User: The target is a fibronectin type-III domain-containing protein from cartilaginous fish, possibly just one domain of it.
Target sequence: HCYLTRLLFLHPEPPDTPTNVQLSVTSSTSLTVTFEEPLCVNSAIVTRYKVEWSCHKDFTPLCGVIIMHNLSTLNCPITGLLTGKEYYIRVSAANMKGWGAPQASTPPFAAPSSE
My starting minibinder, 94 residues long: SQRLYEAFVALEEQIIATMRALDAIIRSDASRAEKRRRLARFRAARRRHKARVDQLLERLRRSGDGRRARRYKAHFGAMLGVMAPMLRELAGQV

Backbone model:
């Protein structure tokens, strides 16, 4: 559980990681990541999400980034990917204090495919 | 709905600023008379913040985002709720 106290409200911090970060294959050239809000937003509401993907487990270099400003759905399609290529995905949340730590997807990678 | 989230962010910043000012006056060496004047202003500010939170929550509920409305209600309710004992503390100094 998050503890919301006087001290935390006076000095908010970036949010914890998003939760339930799930990766699925949605076409031969696309993946989709879905996720839920962080358990603890650390005294400030989340205003953005960042979805990053890479061909490398350490995310260096990144293949792409999407900044999500619409918080109505927590579903991010990633298109224009190479069929059969393995991509690692992670998601971060930001509030007024900045970006929190990323959460890697489950499974940790996927490759777009016709099936 | 993007403009609605921006309004919540702006309101959040305003409430935090009020809480910081309230904490500062509680900790200060200001006279009892000054603390009494500030207490009245902080009580009024809290009422205005609560009214604005309620207004934005109603708009969010009407937009169909019920889960987020419940989360924001809890969040802003906790913020405004923490101000109550802070105001009581200041009141005890006057």
């Amino acid at each position: 559980h998050c503890y919301l106290t006087r001290l935390l409200f006076l000095h908010p911090e970036p949010p914890d990681t998003p939760t339930n970060v799930q990766l699925s294959v949605t076409s031969s050239t696309s993946l989709t990541v879905t996720f839920e809000e962080p358990l603890c937003v650390n005294s400030a509401i989340v205003t953005r999400y960042k979805v990053e993907w890479s061909c490398h487990k350490d995310f260096t270099p990144l293949c792409g980034v999407i900044i999500m400003h619409n918080l109505s759905t927590l579903n991010c399609p990633i298109t224009g990917l190479l069929t059969g290529k393995e991509y690692y995905i992670r998601v971060s949340a930001a509030n007024m204090k900045g970006w929190g730590a990323p959460q890697a997807s489950t499974p940790p990678f996927a490759a777009p495919s016709s099936e | 709905s993007q403009r609605l989230y921006e309004a919540f962010v702006a309101l959040e910043e305003q409430i935090i600023a009020t809480m910081r000012a309230l904490d500062a006056i509680i900790r200060s060496d200001a006279s009892r008379a000054e603390k009494r004047r500030r207490l009245a202003r902080f009580r009024a500010a809290r009422r205005r913040h609560k009214a604005r939170v309620d207004q934005l929550l109603e708009r969010l509920r009407r937009s169909g985002d019920g889960r987020r409305a419940r989360r924001y209600k809890a969040h802003f309710g906790a913020m405004l709720g923490v101000m109550a004992p802070m105001l009581r503390e200041l009141a005890g100094q006057v």
What is the site like?

Reply: It combines a helical patch bearing the target's Arg6, Phe9 and Leu10 with loops bearing Pro12, Glu37, Ser43 to Ile45, Leu71 and Met96. The binder faces it with its first and third helices. All structures and outcomes here are computed, and none comes from an assay.

User: Call the best design so far the template, and build each candidate on it. Is serine in place of the binder's Tyr72 predicted to raise, lower or preserve binding?

Reply: Lower it. The tyrosine rests against the target's Ile45, while serine, probably too short, finds no lasting partner. The template stays.

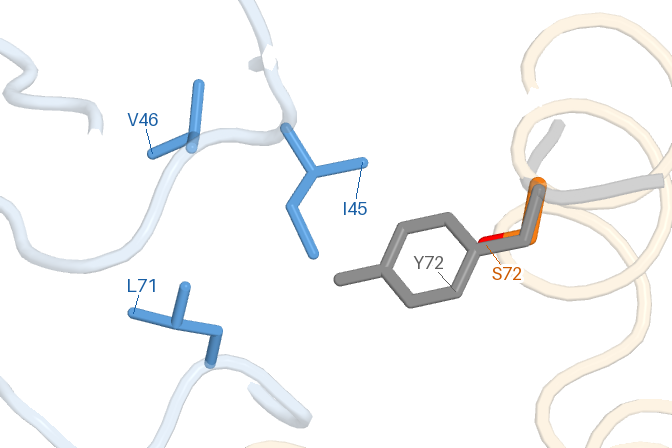
Serine in place of Tyr72 near the target's Ile45, Val46 and Leu71, with the old side chain gray, the new one orange and target residues blue. These views use one predicted model apiece and draw its polar contacts as dashes; the text follows the consensus of the predictions, so the two can differ.

User: Hypothetically, would tryptophan in place of Met19 make binding worse or better?

Reply: Far worse, by prediction, so it is dropped. Methionine lies against the target's Phe9. With tryptophan, no reliable bound arrangement emerges, so crowding by the bulky rings is only a guess.

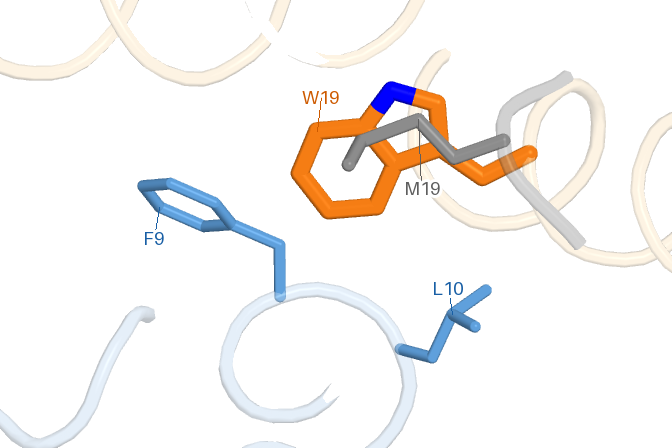
Tryptophan in place of Met19, with the target's Phe9 and Leu10.

User: Would leucine in place of Val82 count as affinity-maturing?

Reply: No, predicted affinity stays flat. Both side chains touch the target's Arg6 and Phe9, so the extra carbon seems to add little. Valine stays.

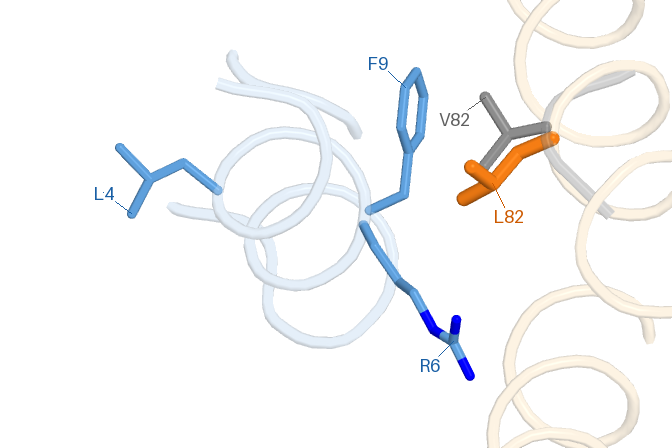
Leucine in place of Val82, with the target's Leu4, Arg6 and Phe9.

User: I need a binder at least as good as the template. Does valine in place of Glu12 clear that bar?

Reply: No, it is predicted to fall short. Glutamate touches the target's Ala44 and hydrogen-bonds to the backbone of Ile45. Valine touches both but cannot make that bond, which likely explains the drop. The binder's Ala78 also leaves the target's Phe9.

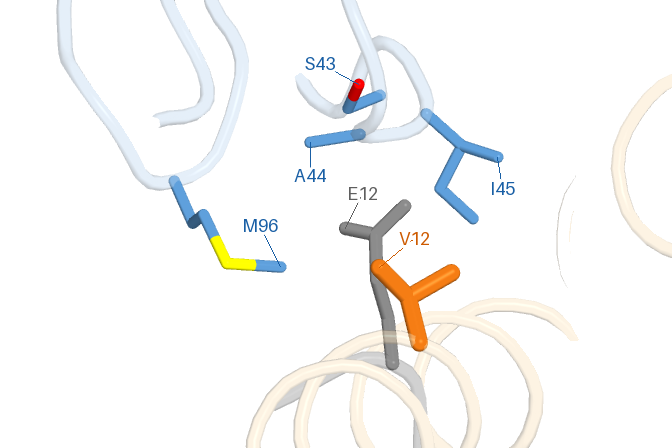
Valine in place of Glu12, with the target's Ser43, Ala44, Ile45 and Met96.

User: Does phenylalanine in place of Met86 raise, lower or preserve binding?

Reply: It preserves predicted binding. The ring keeps methionine's contact with the target's Arg6 and adds Leu10, which the binder's Met19 now touches too. But the binder's Val82 loses Arg6, and the changes may cancel. Methionine stays.

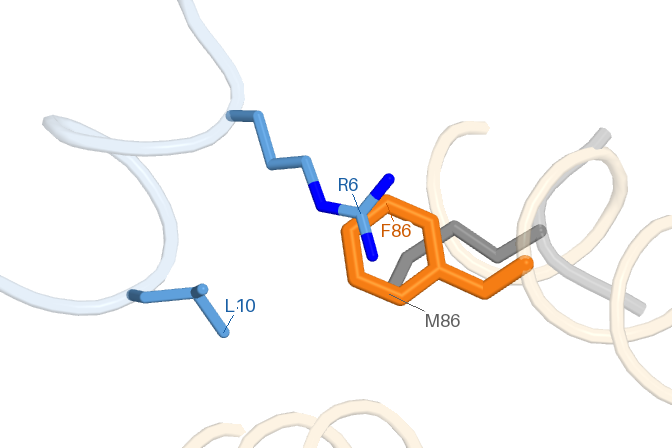
Phenylalanine in place of Met86, with the target's Arg6 and Leu10.

User: Would serine in place of Pro85 make binding worse or better?

Reply: Better, by prediction, and this becomes the template. Neither residue has a steady contact with the target, so contacts don't explain it. Proline disrupts helical hydrogen bonding, and removing it may settle the binder's third helix.

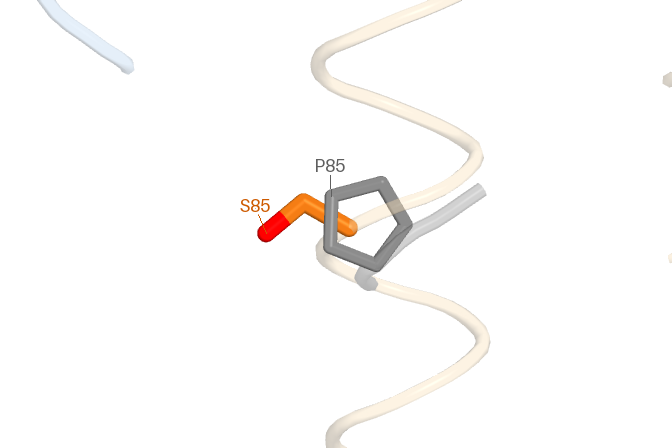
Serine in place of Pro85, with no target residue close enough to draw.

User: Would aspartate in place of Glu13 mature affinity?

Reply: No, it erodes predicted affinity and is set aside. Glutamate leans on the target's Met96, which aspartate only grazes. The charge is the same, so reach seems to matter.

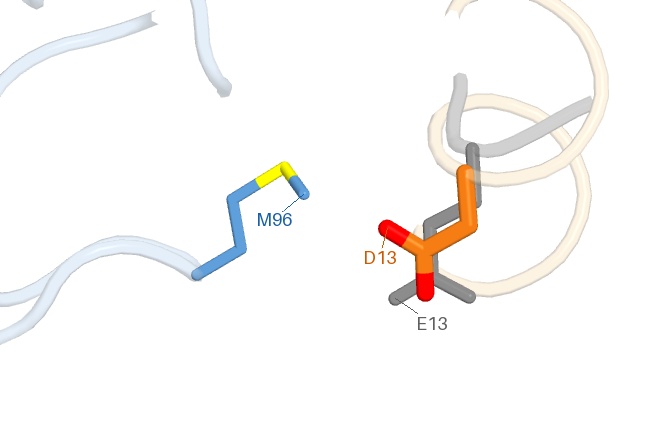
Aspartate in place of Glu13, with the target's Met96.

User: Is a candidate with lysine in place of Met79 at least as good as the template?

Reply: Yes, it is predicted to surpass it by far and becomes the template. Like methionine, lysine lies against the target's Phe9, but it also hydrogen-bonds to both the backbone and side chain of Ser43. A carbon stem with a polar tip appears to suit these mixed neighbors. Elsewhere, the binder's Arg20 and Phe76 gain contact with the target's His11 and Ile45 respectively, while the target's Arg6 loses its salt bridge to the binder's Asp23 and its contact with Val82.

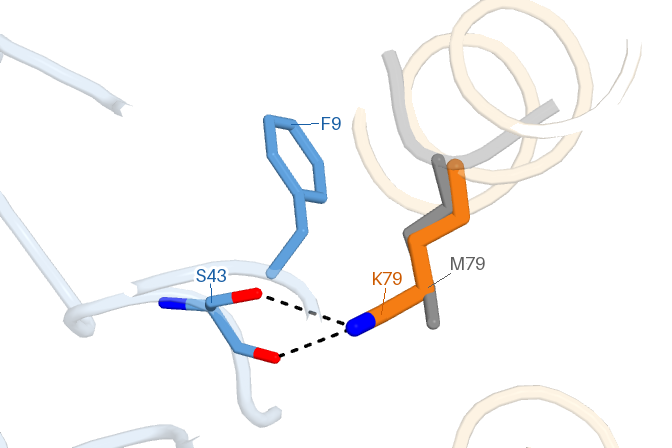
Lysine in place of Met79, with the target's Phe9 and Ser43.

User: Does asparagine in place of Arg68 raise, lower or preserve binding?

Reply: It preserves it in the prediction. Asparagine keeps the hydrogen bond to the backbone of the target's Leu71, but loses the packing there and the salt bridge to Glu37. The binder's Arg67 takes over that bridge, perhaps compensating. Arg68 stays.

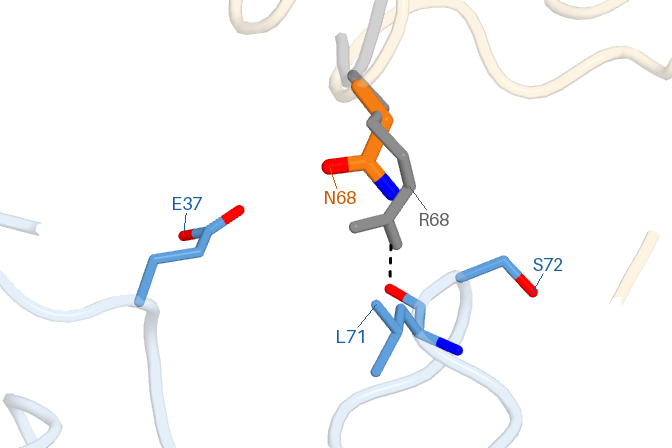
Asparagine in place of Arg68, with the target's Glu37, Leu71 and Ser72.

User: Would phenylalanine in place of Lys79 be worse or better for binding?

Reply: Worse, as modelled, so lysine stays. The ring touches the target's Phe9 and Ser43 but, like the earlier methionine, lacks lysine's hydrogen bonds, which suggests they matter. The binder's Glu12 gains the target's Met96, but the binder's Met19 and Phe76 lose their contacts with Phe9 and Ile45.

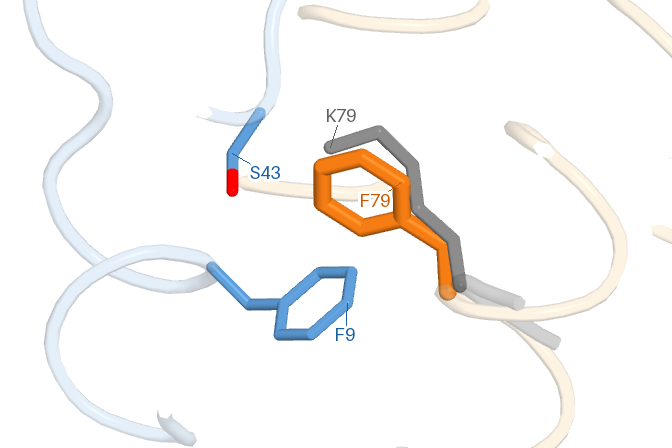
Phenylalanine in place of Lys79, with the target's Phe9 and Ser43.

User: Is phenylalanine in place of Ile16 an affinity-maturing mutation?

Reply: No, computed affinity erodes, and isoleucine stays. The ring keeps contact with the target's Pro12 and Met96 and adds Phe9 and Ala44, while the binder's Gln2 bonds to the backbone of the target's His69. However, the binder's Arg20 stops packing against the target's Leu10 and His11. The extra bulk may disturb the fit nearby.

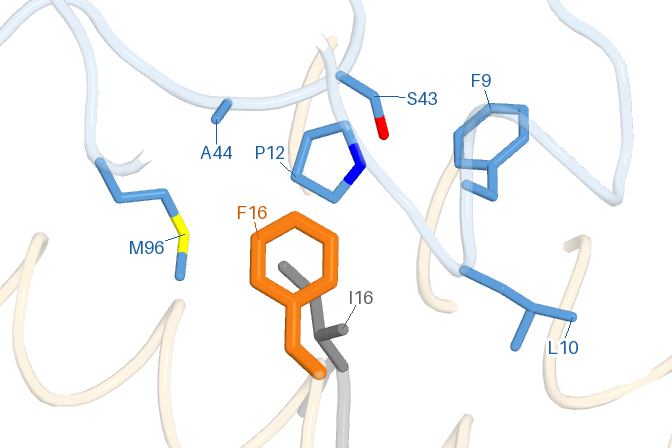
Phenylalanine in place of Ile16, with the target's Phe9, Pro12, Ala44 and Met96.

User: Does leucine in place of Ile25 at least equal the template?

Reply: Yes, it is predicted to match it. The two are chemically similar, and neither engages the target consistently. The template is unchanged.

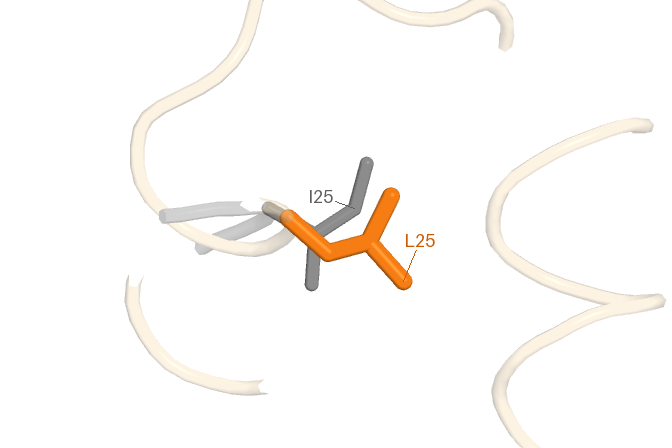
Leucine in place of Ile25, with no target residue close enough to draw.

User: Does asparagine in place of Glu12 raise, lower or preserve binding?

Reply: It lowers predicted binding sharply, so glutamate stays. Asparagine touches the target's Ile45 but loses the backbone hydrogen bond and the Ala44 contact. The binder seems to shift: its Gln2 and Tyr5 gain contacts around the target's His69 to Ser72, while its Arg20, Arg68 and Arg71 lose packing.

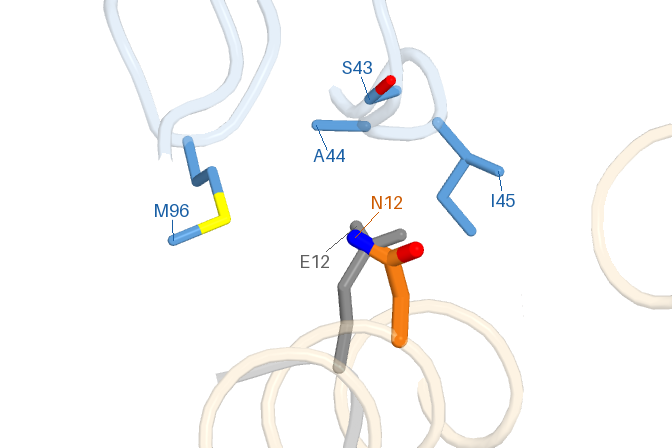
Asparagine in place of Glu12, with the target's Ser43, Ala44, Ile45 and Met96.

User: Would serine in place of Glu12 make binding worse or better?

Reply: Far worse, by prediction, and it is dropped. Serine merely brushes the target's Ala44 and Ile45. Although the binder's Gln2 gains a hydrogen bond, its Lys79 loses one to the target's Ser43, and its Ile16 and Arg20 lose packing. Valine, asparagine and serine all miss the bond to the Ile45 backbone, which probably needs glutamate's reach and carboxylate.

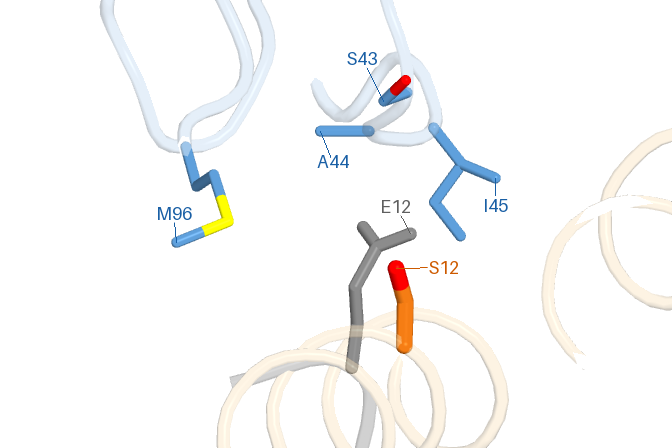
Serine in place of Glu12, with the target's Ser43, Ala44, Ile45 and Met96.

User: Would alanine in place of His75 mature affinity?

Reply: No, predicted affinity erodes, so histidine stays. Its ring covers the target's Ser43, Ala44 and Ile45, whereas alanine hardly reaches Ile45, and the binder's Lys79 loses its bond to the Ser43 side chain. New contacts from the binder's Glu12 and Tyr72 apparently cannot make up for this.

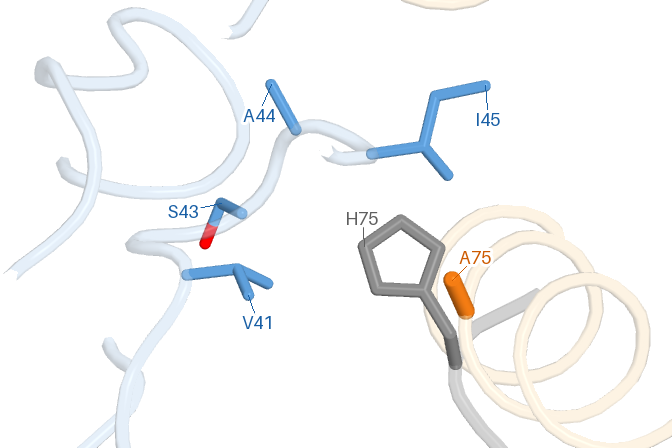
Alanine in place of His75, with the target's Val41, Ser43, Ala44 and Ile45.

User: Is a candidate with leucine in place of Tyr5 at least as good as the template?

Reply: Yes, it is predicted to surpass it and becomes the template. The tyrosine, which began against the target's Leu71, only skims Ser72 by this stage. Leucine nestles against the target's Thr47 and Leu71, where a compact nonpolar group plausibly fits better. The binder's Asp65 gains a hydrogen bond to the target's Ser72, though its Arg68 loses the Glu37 salt bridge and the Leu71 backbone bond.

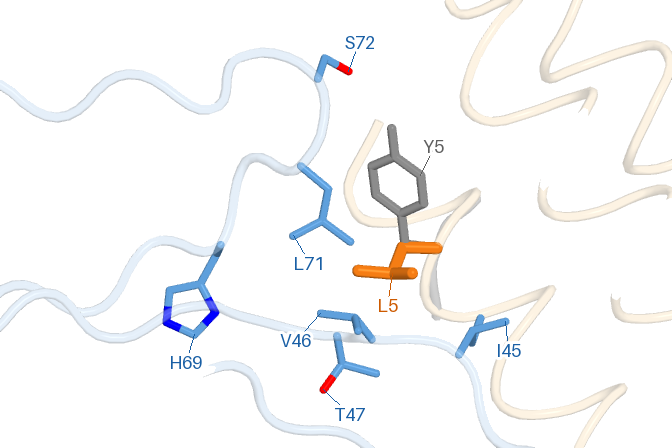
Leucine in place of Tyr5, with the target's Thr47, Leu71 and Ser72.

User: Which design is best overall?

Reply: The one with leucine in place of Tyr5, lysine in place of Met79 and serine in place of Pro85. It is predicted to bind far better than the starting design, with a confidently modelled interface.
Final sequence: SQRLLEAFVALEEQIIATMRALDAIIRSDASRAEKRRRLARFRAARRRHKARVDQLLERLRRSGDGRRARRYKAHFGAKLGVMASMLRELAGQV

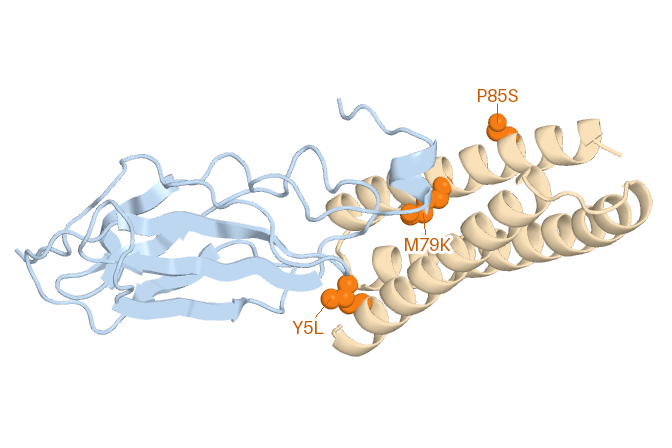
The final complex, with the target pale blue, the binder pale orange and side chains that differ from the start as orange spheres.

User: What does this target want from a binder?

Reply: The predictions favor close attention to the target's Ser43 to Ile45 loop. The binder does best with Glu12 bonding to its backbone, Lys79 bonding to Ser43 while lying against Phe9, and the rings of Tyr72 and His75 covering it.

Around that loop, they favor medium-sized nonpolar side chains: the binder's Leu5 against the target's Thr47 and Leu71, Ile16 against Pro12 and Met96, and Met19 against Phe9. Binder position 13 prefers glutamate's length, and position 85 prefers serine to proline. Positions 25, 68, 82 and 86 tolerate the replacements tried.

They argue against shortening the binder's side chains at 12, 13, 72 or 75, and against the aromatic rings tried at 16, 19 and 79, even when a ring touches more of the target.